# Antibody Fv variants against an Immunity protein 35 domain-containing protein

Target, Immunity protein 35 domain-containing protein: MQLEKELDIAEISAALHPKRRIVVLQREDGLYTYAEQYHYVSHYEGKIIAEGWATLPSDDIFSTSEIAETEGRAAFSRRYGVAY

Starting Fv, numbered sequentially along each chain: VH: QVQLVESGGGVVQPGRSLRLSCAASGFTFSSYEMHWVRQAPGKGLEWVAVIDSDGGFTYSVDSVKGRFTISRDNSKNTLFLQMNSLRAEDTAVYYCAKEISYIPPPYGMDVWGQGTTVTVSS VL: QSVLTQPPSVSAAPGQKVTISCSGSSSKFGSPGVSWYQQLPGTAPKLLIYDNNKRPSGIPDRFSGSKSGTSTTLGITGLQTGDEADYYCGTVEYPFFGTVFGGGTKLTVL

All structures and binding outcomes described here were predicted computationally, and none was measured.

## 1. Light F97A

Light F97, in CDR-L3, lay against target L16, H17 and Y38. Shortening it to alanine was predicted to make binding worse, and the starting design remained the current lead. The candidate could not be placed reliably on the target, probably because a methyl group cannot fill the space left by the ring.

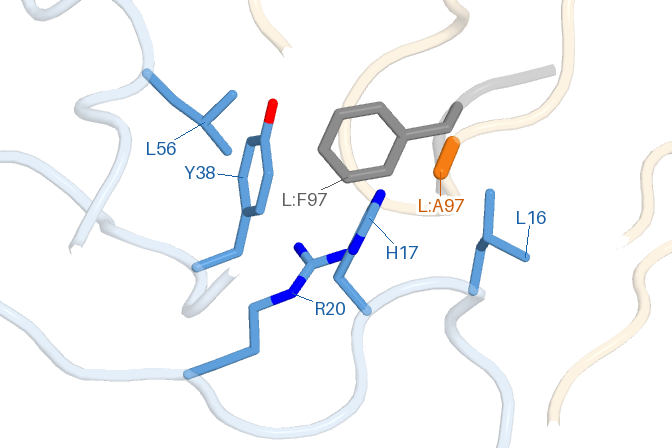
Light F97A near target L16, H17 and Y38, with the old side chain gray, the new one orange and target residues blue. Here and below, any dashes link polar atoms that lie close in one sampled model; the description keeps to bonds found in a majority of the models.

## 2. Heavy T28V and heavy F57R

Heavy T28 in CDR-H1 touched target E45, while heavy F57 in CDR-H2 rested on target L16 and P18. With valine and arginine in their places, the candidate ranked higher and became the current lead. Heavy V28 reached target Y44 as well as E45, and heavy R57 stayed on target L16 while hydrogen bonding to the S13 backbone. Either the added packing or the polar contact may have helped, but their effects were not separated.

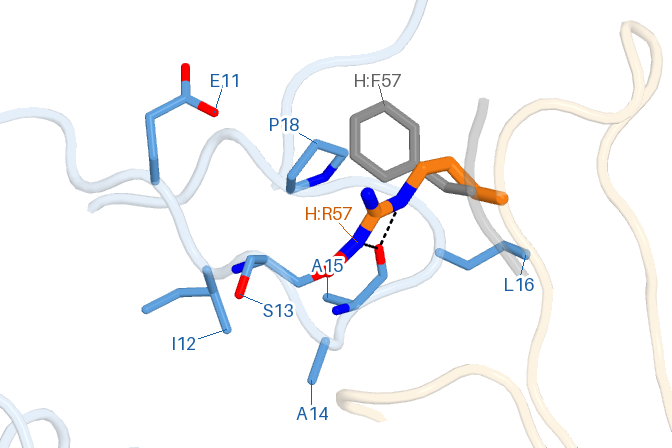
Heavy F57R beside target S13, L16 and P18.

## 3. Heavy R57Y

Tyrosine replaced heavy R57, which had contacted target S13 and L16. Predicted affinity decreased, so arginine stayed. The tyrosine packed against target A14, A15 and L16 and hydrogen bonded to the A14 and L16 backbones. Elsewhere, heavy I103 gained target A50, but heavy V50 lost target L16. Despite its added contacts, a rigid ring may suit this loop less well than a flexible polar side chain.

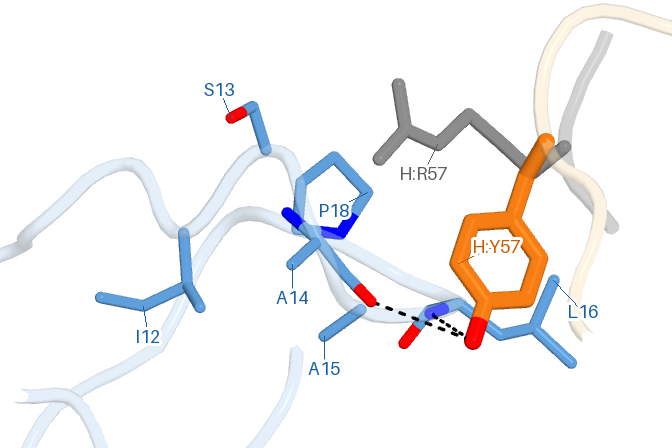
Heavy R57Y with target A14, A15 and L16.

## 4. Heavy S31H and light S31M

Heavy S31 in CDR-H1 hydrogen bonded to the target H43 backbone and lay against Y44, whereas light S31 in CDR-L1 only grazed target P57. Changing them to histidine and methionine, respectively, was expected to reduce affinity sharply, and neither mutation was kept. No dependable binding geometry emerged. Loss of the heavy serine's hydrogen bond was a plausible cause, although this pair alone could not show which mutation mattered.

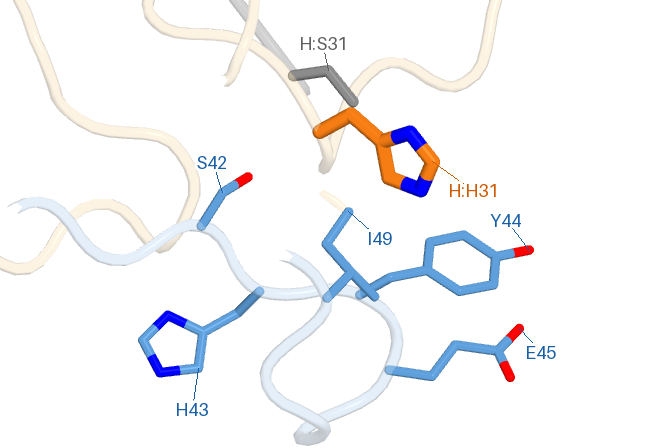
Heavy S31H near target H43, Y44 and E45.

## 5. Heavy V50Y

Heavy V50, a CDR-H2 residue in contact with target L16, was enlarged to tyrosine. The candidate ranked far lower than the current lead and was dropped. Its position on the target was uncertain, suggesting that the space beside target L16 could hold a compact aliphatic group but not a phenol ring.

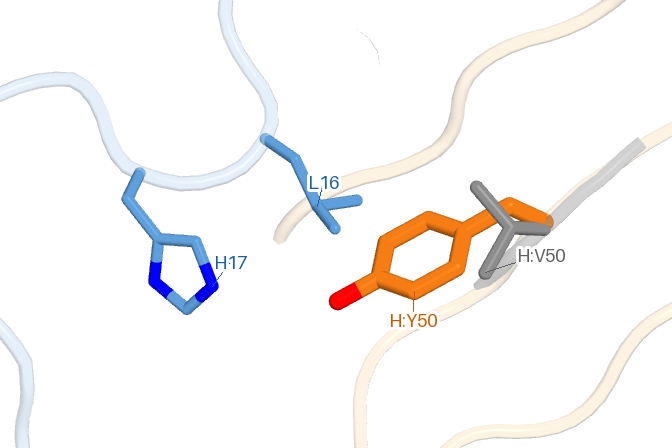
Heavy V50Y laid onto the earlier design's pose, with target L16 and H17.

## 6. Heavy S31Y

This mutation put tyrosine in place of heavy S31, the partner of the target H43 backbone and Y44. Predicted affinity was lower, and serine was retained. Heavy Y31 touched target Y44 and I49 and bonded through its own backbone to target S42, but the H43 bond was gone. Heavy V28 lost target E45 and heavy Y102 lost target Y44, while CDR-H3 gained contacts with target Y40 and A50. The larger residue appeared to force a less favorable arrangement on its neighbors.

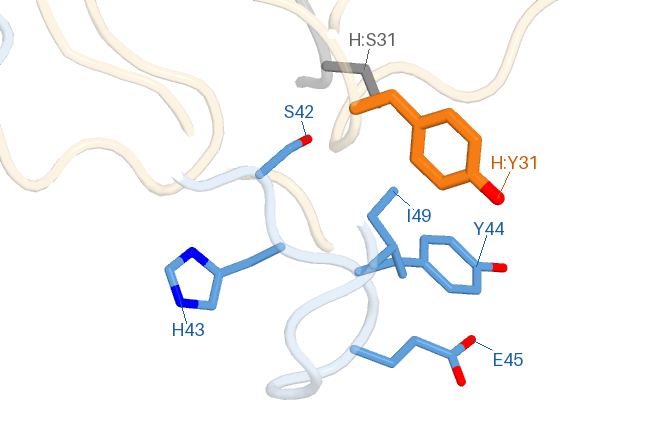
Heavy S31Y among target S42, H43, Y44 and I49.

## 7. Heavy S31F

Phenylalanine was next substituted for heavy S31, beside target H43 and Y44. This candidate was predicted to bind much worse, leaving the current lead unchanged. The modelling gave no trustworthy complex. Phenylalanine adds bulk and has no side-chain hydrogen-bonding group, both likely drawbacks so close to the target backbone.

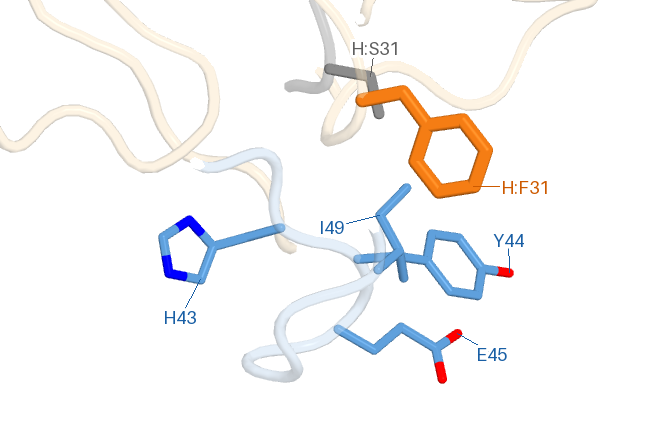
Heavy S31F with target H43, Y44, E45 and I49.

## 8. Light F97I

Light F97, whose ring met target L16, H17 and Y38, was exchanged for isoleucine. The mutation was expected to reduce affinity and was not carried forward. Isoleucine still reached target L16 and Y38 but missed H17, while heavy I103 picked up target A50. Together with the alanine result, this suggested that the site needs the breadth of an aromatic ring as well as hydrophobicity.

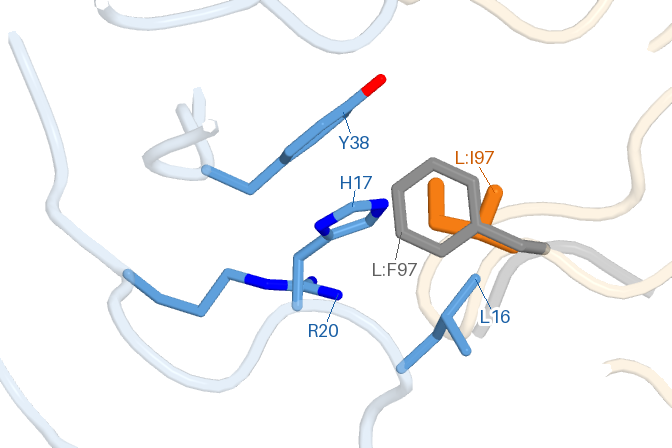
Light F97I beside target L16, H17 and Y38.

## 9. Heavy S31H

Histidine was introduced on its own at heavy S31, which had bonded to the target H43 backbone and touched Y44. Predicted affinity decreased steeply, and serine again stayed. The binding mode was unresolved. This mutation was thus sufficient for a loss like that of candidate 4, leaving the effect of light S31M unknown. All three ring-bearing replacements ranked below serine, consistent with a need for a small residue here.

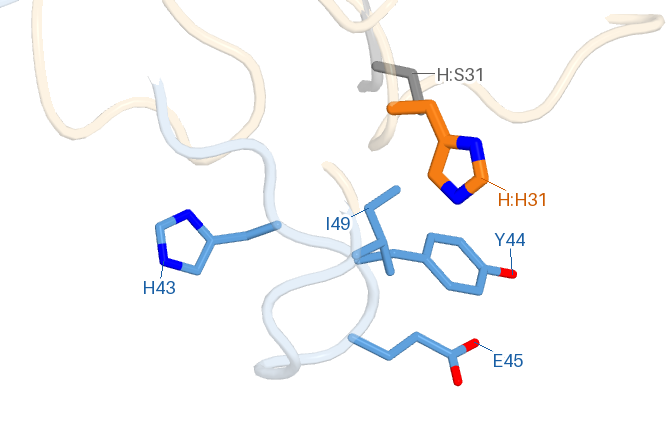
Heavy S31H alongside target H43, Y44, E45 and I49.

## 10. Light F96W

Light F96 in CDR-L3 sat against target A15 in a loop and Y80 in a helix. Tryptophan at this position was expected to enhance affinity, and the candidate became the current lead. Light W96 kept both contacts and extended to target I12 and A14, while heavy I103 gained target A50. The larger indole probably covered more of this nonpolar patch.

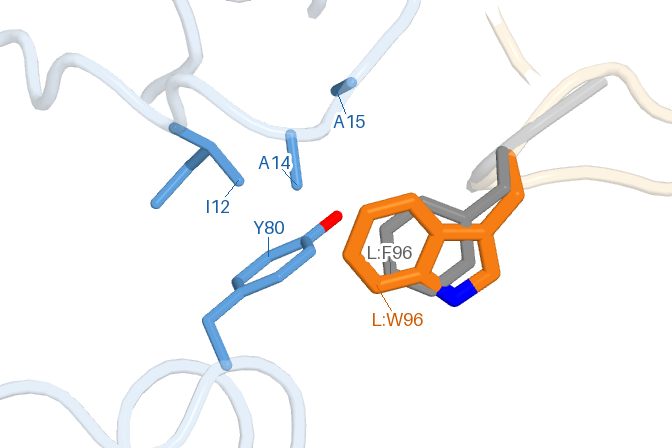
Light F96W with target I12, A14, A15 and Y80.

## 11. Heavy R57N

In the current lead's model, heavy R57 lay on target L16 and P18, without its earlier bond to S13. With asparagine there, predicted affinity increased, and this candidate took over as the current lead. Heavy N57 touched the same residues, so the contacts did not explain the gain. A shorter polar side chain may give up less freedom on binding than arginine does.

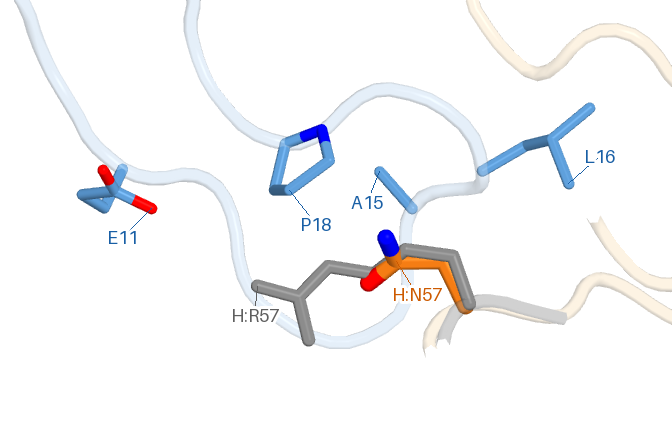
Heavy R57N near target L16 and P18.

## 12. Light W96F and light F97S

Light W96, which covered target I12, A14, A15 and Y80, was returned to phenylalanine, and light F97, on target L16, H17 and Y38, became serine. The pair ranked lower and was set aside. Light F96 no longer reached target I12, and light S97 only brushed target L16 and H17. Heavy E33 gained a hydrogen bond to target H17 and heavy P104 met target Y38 and Y40, while heavy S31 lost a bond to the target E45 backbone. Reduced aromatic packing was the likely cause, in line with the single mutations at both positions.

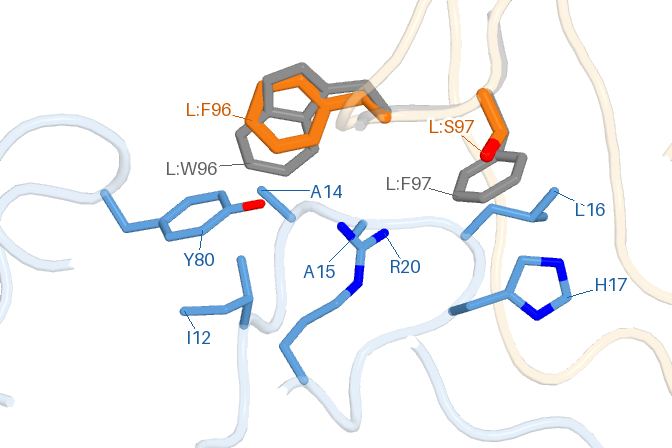
Light W96F and F97S with target I12, A15, L16, H17 and Y80.

## 13. Heavy D54G and heavy I103S

Heavy D54 in CDR-H2 had no consistent target contact, whereas heavy I103 in CDR-H3 rested on target I49 and A50. After their replacement by glycine and serine, predicted affinity was far lower, and the current lead stood. Heavy G54 likewise had no stable partner, and heavy S103 traded the nonpolar contacts for a hydrogen bond to target S42. That trade may have been costly, although glycine could also have loosened CDR-H2.

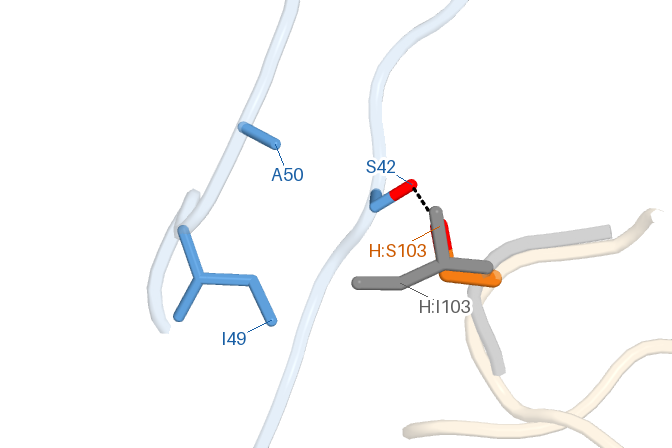
Heavy I103S beside target S42, I49 and A50.

## 14. Heavy N57V

Valine replaced heavy N57 next to target L16 and P18. The candidate was predicted to bind far worse, so asparagine was kept. Valine retained both contacts, but light W96 lost target I12, a small change for so large an effect. The position may prefer a polar side chain, or beta-branching may have disturbed the loop's conformation.

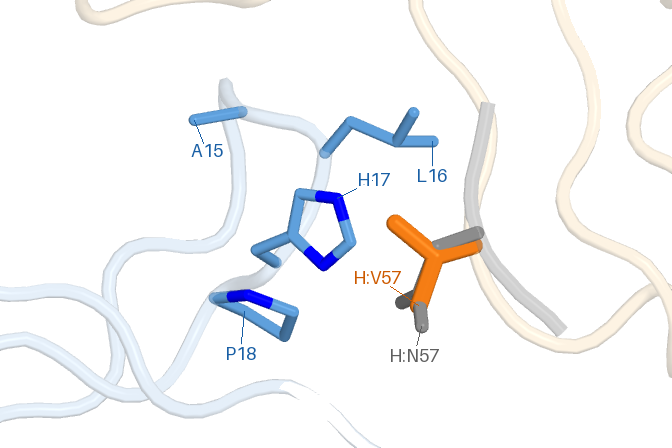
Heavy N57V with target A15, L16, H17 and P18.

## 15. Light Y94F

Light Y94 in CDR-L3 leaned on target L56 and P57, and mutation to phenylalanine removed its hydroxyl. Predicted affinity was essentially unchanged, and the current lead kept tyrosine. Light F94 made the same contacts, implying that the ring supplied the interaction and the hydroxyl added little.

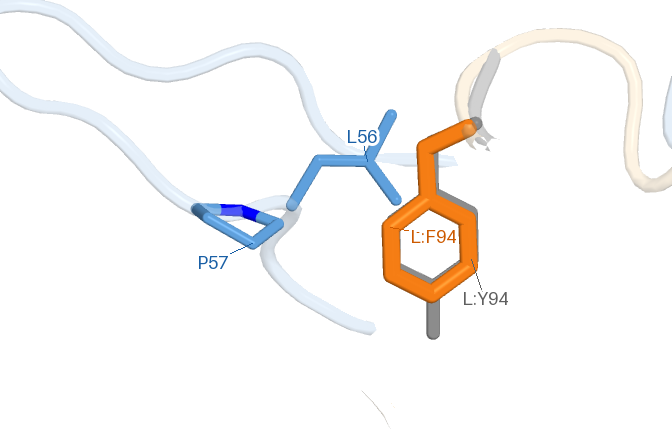
Light Y94F beside target L56 and P57.

## 16. Heavy Y32W and heavy Y102V

Heavy Y32 in CDR-H1 made only marginal contact with target Y44. Heavy Y102 in CDR-H3 touched target Y44 and I49 and bonded through its backbone to target S42. With tryptophan and valine at these respective positions, the candidate ranked about level with the current lead and was not adopted. Heavy W32 remained peripheral, and heavy V102 kept target S42 and I49 but lost Y44. The preserved backbone bond, perhaps with new packing of heavy P104 on target Y38 and Y40, could explain the tolerance, though the two mutations might also have offset each other.

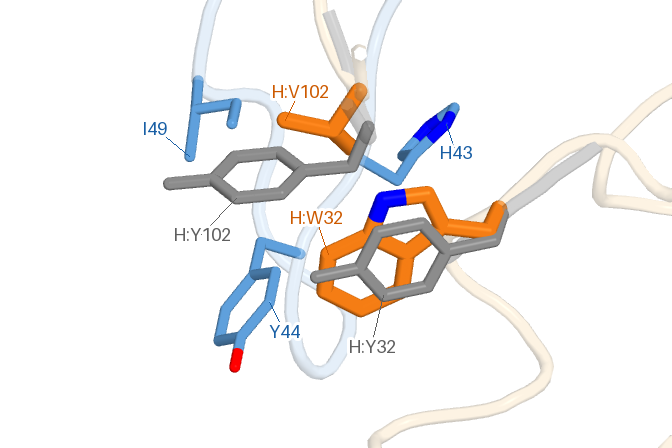
Heavy Y102V and Y32W near target H43, Y44 and I49.

## The best design and what the predictions favored

Candidate 11 was the best overall and ranked far higher than the starting design, from which it differed by heavy T28V, heavy F57N and light F96W. Its interface was predicted with confidence.

Final sequence: VH: QVQLVESGGGVVQPGRSLRLSCAASGFVFSSYEMHWVRQAPGKGLEWVAVIDSDGGNTYSVDSVKGRFTISRDNSKNTLFLQMNSLRAEDTAVYYCAKEISYIPPPYGMDVWGQGTTVTVSS VL: QSVLTQPPSVSAAPGQKVTISCSGSSSKFGSPGVSWYQQLPGTAPKLLIYDNNKRPSGIPDRFSGSKSGTSTTLGITGLQTGDEADYYCGTVEYPWFGTVFGGGTKLTVL

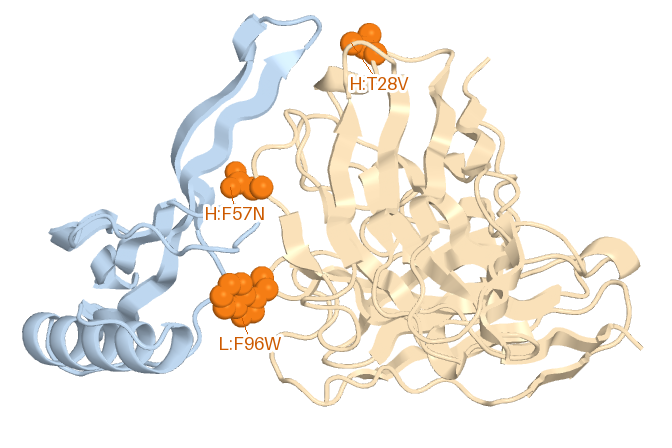
The whole final complex, with the target pale blue, the binder pale orange and side chains that differ from the start as orange spheres.

The predictions favored large aromatics in CDR-L3, with light W96 spanning target I12, A14, A15 and Y80, and light F97 covering target L16, H17 and Y38. Either tyrosine or phenylalanine served at light 94, against target L56 and P57. Light P95 and S27 hydrogen bonded to target R20 and D59, respectively, but were never varied.

On the heavy chain, the models preferred compact V50 and polar N57 beside target L16, and small, hydrogen-bonding S31 against the backbone of target H43 and E45. Nonpolar heavy V28 on target Y44 and E45, and heavy I103 on target I49 and A50, were supported only by paired mutations. Heavy 102 bonded to target S42 through its backbone and appeared less demanding about its side chain.

The changes to avoid, by predicted affinity, were rings at heavy 31 or 50, tyrosine or valine at heavy 57, smaller side chains at light 96 or 97, and heavy D54G combined with I103S.